# Side-chain requirements of a minibinder for a Rhodococcus cyclase

The target was a cyclase from Rhodococcus oxybenzonivorans, possibly a single domain of the full protein. The site was a largely helical surface bearing aromatic, polar and acidic side chains.

Target sequence: MRIPKIGDGNRAADNRCSKRQENTPTEEDTMFALHIENKVENYENWKTGFDTYNDFRRDNGVLAYRVSRHAHDPHLVYVDLDFATRDEAAAFIEHLDEIRRTPQSRAAVLSYQPPELRDVTDQRTLR

Starting minibinder, 85 residues: SSLRERYRAQLERLLQDEGFVRELVRLISRFLAIAEARYGGPFTYEEEKARVLGILFMALGPMFGSLSEEEQERVVEIFAERRRQ

Predicted complex (target, then binder):
């Protein structure tokens, strides 16, 4: 079984027509992100609803996300959504605004700020 | 429990409001069309229902989320059917 490696083990003569592959593990790099800050009445209730949205997120170009809570205030919740393109991120803002027109969609959220569009200039995993 | 019963009653009243239902069907239809265009074809009924479920959670919040799974499925089917009319 071959174990994939990132990096080079440069030697001219190791094996065969061997191609040394220096692959990044992702071909869909995040280039844009939305940062969303919510104040919620109850995190578990909010998160239960949030977790049902993954088809919607995927359908609209979200590549990955992170949810975090303020370390000292459990009502402050942060969502970071990753996109490949600016157009997808901007469209997602409009989709969220459209949903929020129903008062019931806002029932679990004490305060809302518009999502902040961010240009991702570097993203790395250090292992 | 008492909150859950109040939410159920509220949802039942909203489902009788034709304006509310029409606007929610419009929202559902718009997001399904966006998804179908992204994937290049129509969804099966089951794929559609899964997406309607998520849209209802977003649009109706805790009122919908507090229902049993059976009740949620019934509401999903109401909206999926209304969309097809």
């Amino acid at each position: 079984m071959r174990i994939p490696k990132i990096g080079d083990g440069n030697r001219a003569a190791d094996n065969r027509c061997s191609k040394r592959q220096e692959n990044t593990p992702t071909e869909e790099d995040t280039m844009f992100a939305l940062h969303i800050e919510n104040k919620v009445e109850n995190y578990e209730n909010w998160k239960t609803g949030f977790d049902t949205y993954n088809d919607f997120r995927r359908d609209n170009g979200v590549l990955a996300y992170r949810v975090s809570r303020h370390a000292h205030d459990p009502h402050l919740v942060y969502v970071d959504l990753d996109f490949a393109t600016r157009d997808e991120a901007a469209a997602f803002i409009e989709h969220l605004d459209e949903i929020r027109r129903t008062p019931q969609s806002r029932a679990a959220v004490l305060s809302y700020q518009p999502p902040e569009l961010r240009d991702v200039t570097d993203q790395r995993t250090l292992r | 429990s008492s909150l859950r019963e109040r939410y159920r009653a509220q949802l039942e009243r909203l489902l009788q409001d034709e304006g509310f239902v029409r606007e929610l069907v419009r929202l559902i239809s718009r997001f399904l069309a966006i998804a179908e265009a992204r994937y290049g074809g129509p969804f099966t009924y089951e794929e559609e229902k899964a997406r309607v479920l998520g849209i209802l959670f977003m649009a109706l919040g805790p009122m919908f989320g507090s229902l049993s799974e059976e009740e949620q499925e019934r509401v999903v089917e109401i909206f999926a059917e209304r969309r097809r009319q």

All structures and binding effects described here were computed, and however plausible, they remain unmeasured predictions.

In the starting model, the binder's second and third helices lay against target Thr52 to Asp59 and His95 to Ile99, while its first and fourth reached target Gln104 to Ala108. Each variant carried several binder mutations and was built on, and compared with, the best design so far, called the working design.

## 1. R38V/F57N/A59V/M63R

This variant gave a large predicted loss. On the binder's second helix, Arg38 had formed a salt bridge with target Glu88, which valine cannot do. On the third, Phe57 had rested against target Thr52, and Ala59 had made a backbone hydrogen bond to target Ser105. No reliable pose emerged, and no single mutation could be blamed.

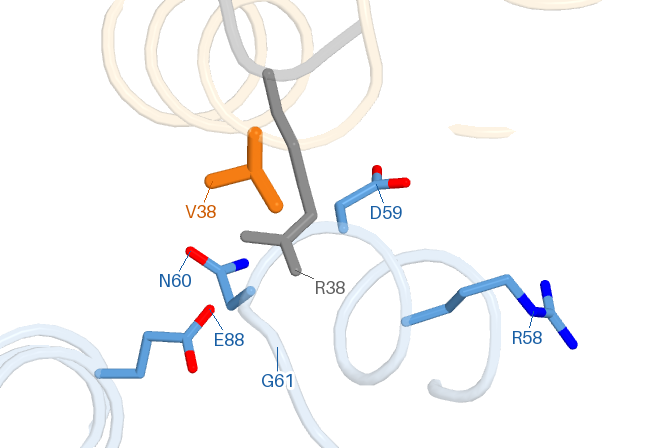
R38V overlaid on the earlier pose near target Asp59 and Glu88, with the old side chain gray, the new one orange and target residues blue. Throughout, dashed lines are the polar contacts of just the one model drawn; some don't hold up in repeat predictions, and the text doesn't count them.

## 2. A50R/I55L/M63Q

Predicted binding was essentially unchanged, and the starting design was retained. On the binder's third helix, Arg50 reached the carboxylate of target Asp55, which alanine had only grazed, and Leu55 gained packing against target Phe56. Binder residue 63 still brushed target Gln104. Chemically sensible new contacts thus brought no net advantage.

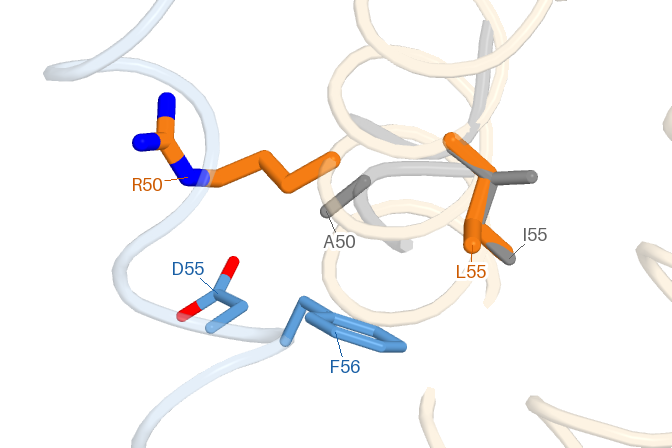
A50R and I55L beside target Asp55 and Phe56.

## 3. L60V/G61P/P62L

Predicted binding was much weaker. These mutations spanned the turn between the binder's third and fourth helices. Pro61 and Leu62 both met target Ala108, but the old contact of Pro62 with target Ala107 disappeared. The pose shifted, and binder Tyr39 lost its hydrogen bond to target Asp59. Replacing a flexible glycine and moving the rigid proline probably reshaped the turn.

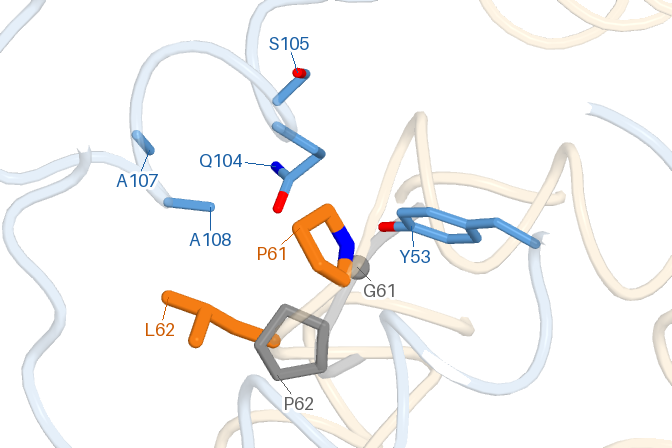
G61P and P62L near target Gln104, Ala107 and Ala108.

## 4. R30K/Y39R/L60V/F64M

The variant came out far behind in the prediction, with no dependable pose. Lysine preserved the charge with which binder Arg30 had paired with target Glu98. Y39R, however, removed a second-helix ring that had both lain against target Asp59 and hydrogen-bonded to it. Binder Leu60 and Phe64 had made little target contact, although they may have supported the fold.

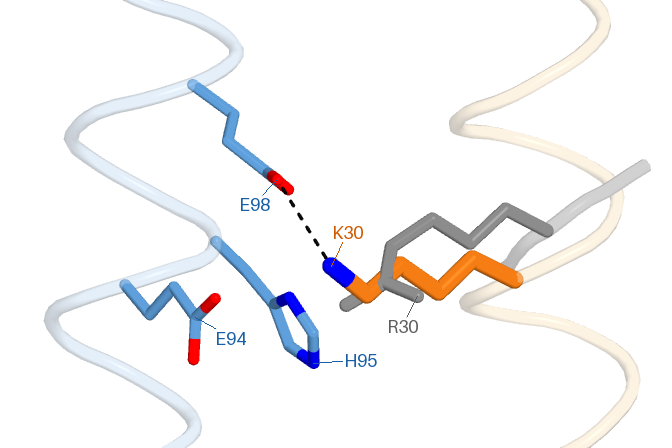
R30K near target His95 and Glu98.

## 5. R38L/F57Q/M63G

A large predicted loss followed, and the binder could not be placed with confidence. As in variant 1, binder position 38 lost its charge near target Glu88, and position 57 traded an aromatic ring against target Thr52 for a polar amide. Glycine may also have loosened the binder's fourth helix.

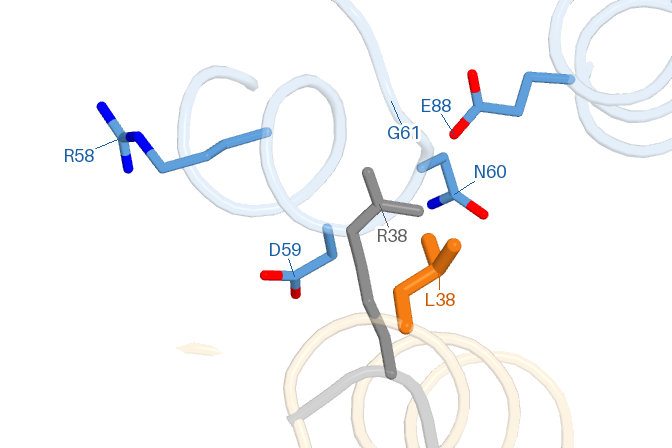
R38L overlaid on the earlier pose near target Asp59 and Glu88.

## 6. R30L/A35Y/M58L

Predicted binding became far weaker, leaving no trustworthy pose. Binder Met58 had fitted among target Tyr53, Phe56 and Ile99, a hydrophobic patch that may suit a flexible chain better than branched leucine. R30L also removed the charge facing target Glu98, and A35Y added bulk where alanine already touched target Asp59. Any of these could have contributed.

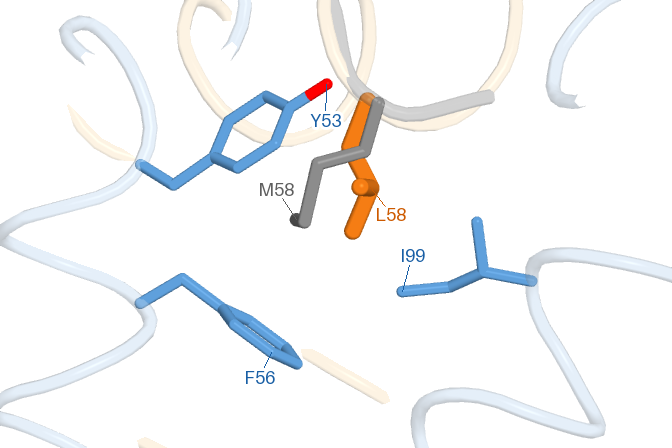
M58L overlaid on the earlier pose beside target Tyr53, Phe56 and Ile99.

## 7. R38N/G54Y/A59V

This combination fell well behind in the prediction and had no reliable pose. Two small residues on the binder's third helix were enlarged: Gly54, which skimmed target Thr52 and Tyr53, and Ala59, whose backbone bonded to target Ser105. Crowding was a plausible cause, though R38N also removed the salt bridge to target Glu88.

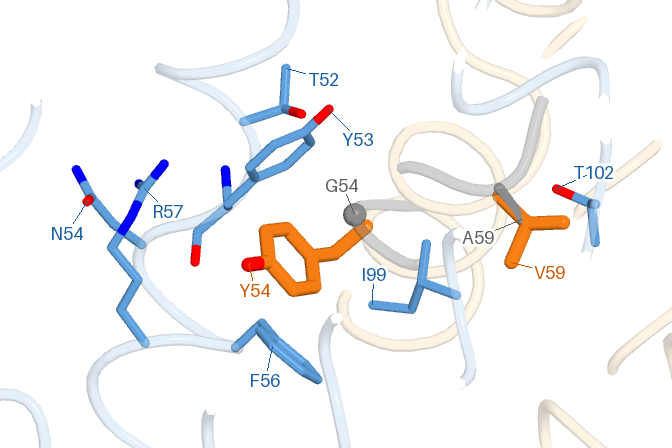
G54Y and A59V overlaid on the earlier pose near target Thr52, Tyr53 and Phe56.

## 8. Y39A/A59D/G61S

The result was a large predicted loss, with the docking left uncertain. Y39A deleted the ring and hydroxyl that had engaged target Asp59. A59D placed a carboxylate near hydrophobic target Phe56 and Ile99, where shedding water would probably be costly, and G61S reduced the flexibility of the binder's turn beside target Gln104.

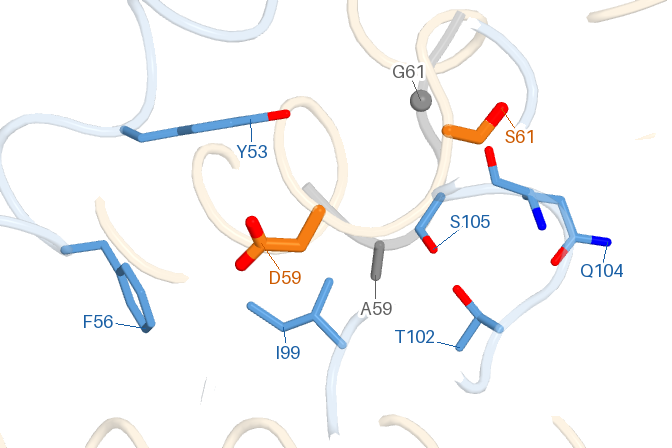
A59D and G61S overlaid on the earlier pose near target Phe56, Ile99 and Gln104.

## 9. R30K/Y39R/L60V/M63Q

Predicted binding was weaker. Binder Lys30 kept the salt bridge to target Glu98 and also packed against it, but Arg39 made no lasting contact, despite a charge complementary to target Asp59. Binder contacts with target Ser105 and Ala107 lapsed, while Tyr7 gained target Glu41 and Phe20 gained target Gln104. The milder loss than in variant 4 pointed to keeping Phe64 or adding Gln63.

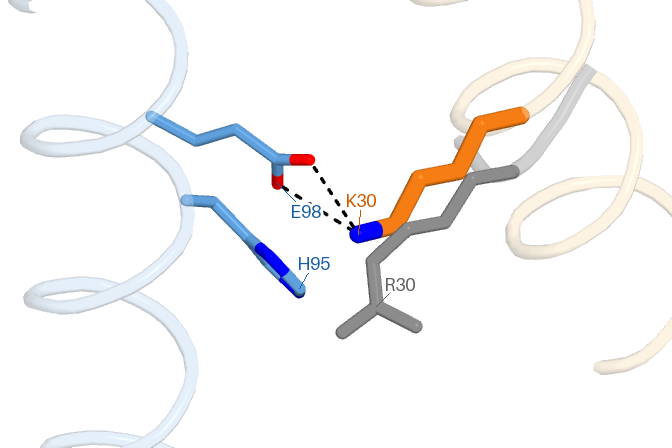
R30K beside target His95 and Glu98.

## 10. L14T/F31L/G61T

In the prediction, this variant finished far behind, without a credible pose. Phe31, on the binder's second helix, had nestled against target Phe56, His95 and Ile99, and leucine probably filled that space less well than a flat ring. L14T also shortened a first-helix side chain touching target Gln104, and G61T put a branched residue in the nearby turn.

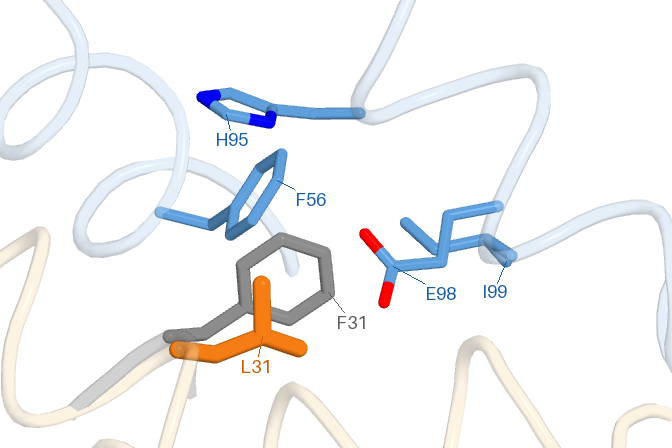
F31L overlaid on the earlier pose among target Phe56, His95 and Ile99.

## 11. L27Y/F31D/G61K

Predicted binding was very much weaker, and no pose was dependable. F31D put a negative charge against hydrophobic target Phe56 and Ile99, close to acidic target Glu98, while L27Y enlarged a binder residue already touching that glutamate. Together with variant 10, this suggested a need for Phe31, although both variants also replaced binder Gly61.

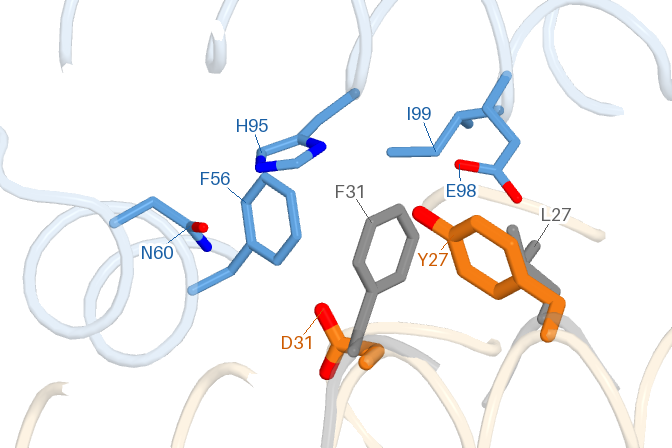
L27Y and F31D overlaid on the earlier pose near target Phe56, Glu98 and Ile99.

## 12. F20L/R38E/R51Y/F57N

These mutations produced a large predicted loss and no convincing pose. R51Y removed the third helix's salt bridge to target Asp59, and R38E reversed the charge facing target Asp59 and Glu88, probably turning attraction into repulsion. The binder also lost aromatic rings beside target Thr52 and, more peripherally, target Gln104.

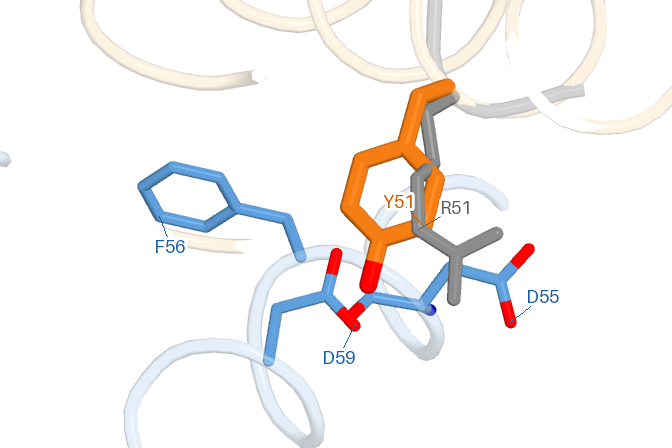
R51Y overlaid on the earlier pose near target Asp55 and Asp59.

## 13. R30K/P42R/M63Q

Predicted binding was stronger, and this variant became the working design. Binder Lys30 added packing to the salt bridge with target Glu98. Binder Arg26 joined that pairing, though it also approached the like charge of target Arg101. Neither Arg42, in a binder loop, nor Gln63 held a target contact, and contacts with target Ser105 and Ala107 lapsed.

Variant 9 had shared R30K and M63Q, so the difference lay in adding P42R or in keeping binder Tyr39 and Leu60.

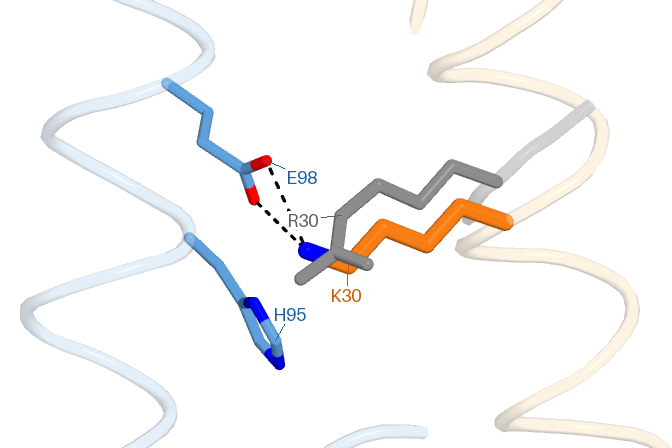
R30K beside target His95 and Glu98.

## 14. P62L/E70A/R83L

Against the new working design, this was a large predicted loss, with no secure pose. Pro62, at the start of the binder's fourth helix, had lain against target Asn45 and Ala108. As in variant 3, losing its ring may have disturbed the turn. The other mutations lay on the fifth helix, out of contact with the target, but could have affected the fold.

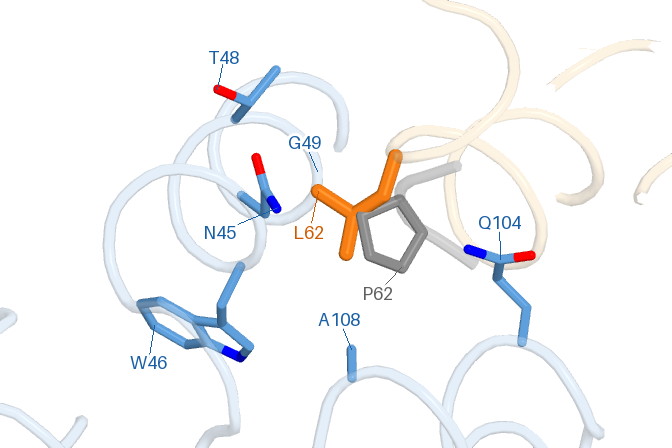
P62L near target Asn45 and Ala108.

## 15. R4K/R38K/A50R/L60V

The variant came out ahead in the prediction and became the working design, retaining the mutations of variant 13. Binder Lys38 gave up arginine's salt bridge to target Glu88 and instead hydrogen-bonded to the backbone of target Asp59. Binder Arg50 paired with target Asp55, while Val60 made only glancing contact and Lys4 none.

Elsewhere, binder Arg6 and Tyr7 engaged target Glu41, Phe20 settled against target Gln104, and Arg26 no longer sat close to target Arg101. The gain belonged to the combination, since A50R had accompanied no change in variant 2 and L60V had appeared in earlier losses.

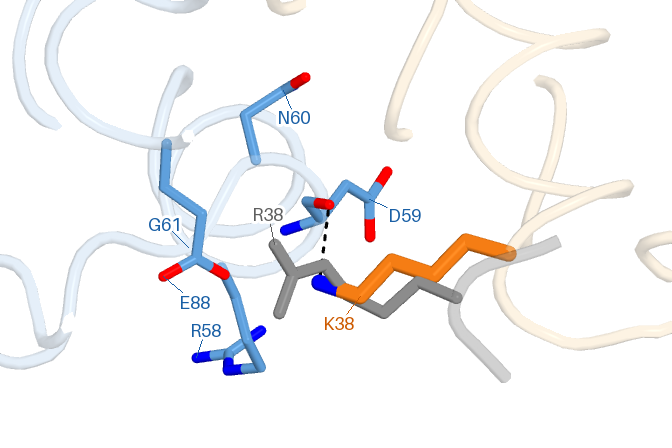
R38K near target Asp59 and Glu88.

## 16. K38R/E69K/E81R

Predicted binding was far weaker. Restored binder Arg38 recovered the salt bridge to target Glu88 and kept the backbone bond to target Asp59, yet the pose shifted and binder Pro62 left target Asn45. The two charge reversals on the fifth helix made no steady target contact. The local contacts did not explain so large a loss.

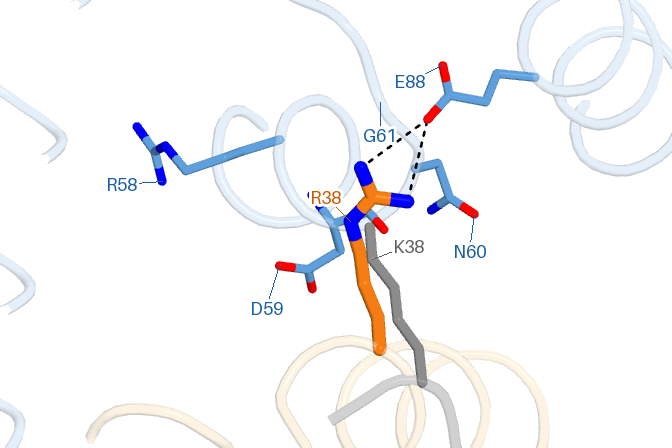
K38R near target Asp59 and Glu88.

## 17. K38R/I55L/P62L

This variant trailed by a wide margin in the prediction. Binder Leu55 packed against target Phe56 and Ile99, but Arg38 lacked lysine's backbone bond and Leu62 lost proline's contact with target Asn45. In the shifted pose, binder Leu53 left target Thr52, Phe57 left target Tyr53, and Arg51 approached the like-charged target Arg58. P62L, shared with variants 3 and 14, was a likely contributor.

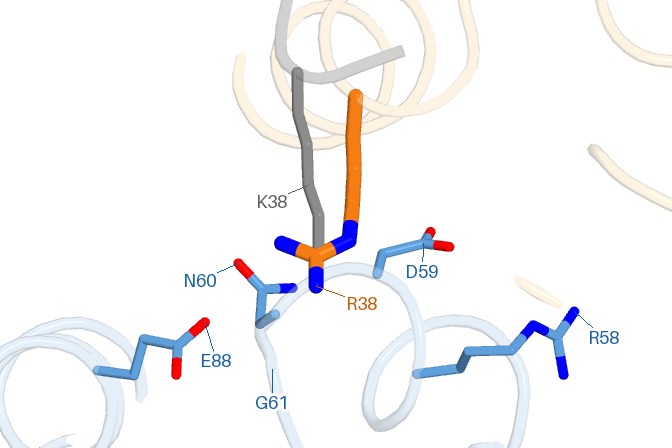
K38R near target Arg58, Asp59 and Glu88.

## 18. D17E/F20W/K38N/R51K

The predicted loss was large, and no pose could be trusted. Binder Arg51 had bridged target Asp55 and Asp59, which lysine's single amino group might do less well. K38N shortened the chain that reached the backbone of target Asp59, and F20W enlarged a ring already against target Thr102 and Gln104. D17E lay in a loop without target contact.

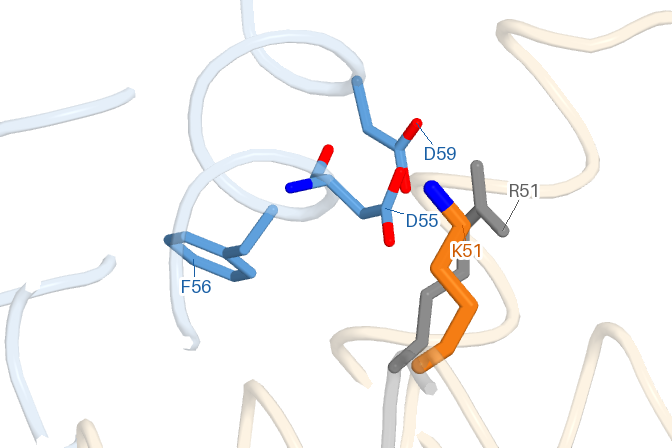
R51K overlaid on the earlier pose near target Asp55 and Asp59.

## The final design and what the target favors

Variant 15 was the best design overall. It carried R4K/R30K/R38K/P42R/A50R/L60V/M63Q, was predicted to bind more strongly than the starting design, and had a confidently modelled interface.

Final sequence: SSLKERYRAQLERLLQDEGFVRELVRLISKFLAIAEAKYGGRFTYEEEKRRVLGILFMAVGPQFGSLSEEEQERVVEIFAERRRQ

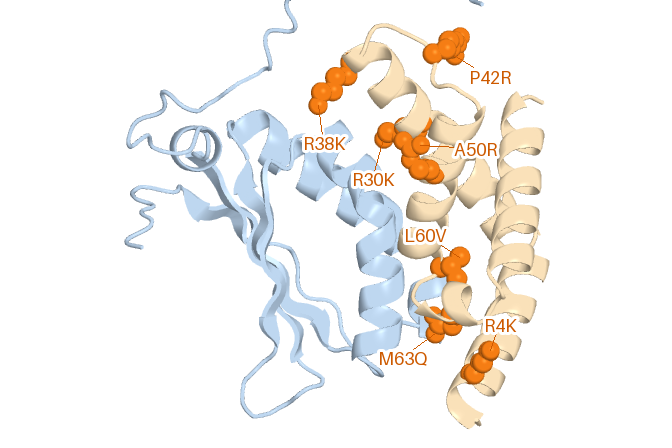
The final complex, with the target pale blue, the binder pale orange and side chains that differ from the start shown as orange spheres.

No mutation was tested alone, so these preferences were inferred from combinations. The predictions favored a hydrophobic center, with binder Phe31 and Met58 covering target Phe56 and Ile99, and aromatic Phe57 lying against target Gly49, Thr52 and Tyr53. Around it they favored positive side chains facing the target's acids: binder Arg26 and Lys30 at Glu98, Arg50 and Arg51 at Asp55, and Arg6 at Glu41. Target Asp59 was held by binder Arg51, the ring and hydroxyl of Tyr39, and Lys38 at its backbone. At the edges, binder Tyr7 and Pro62 met target Asn45, and Phe20 met target Gln104.

The predictions argued against replacing binder Phe31, Tyr39, Arg51 or Phe57, placing a neutral or acidic residue at binder position 38, enlarging Gly54 or Ala59, and altering the Gly61–Pro62 turn. An added salt bridge or hydrophobic contact was not enough for a predicted gain, and every variant that shifted the pose came out far behind.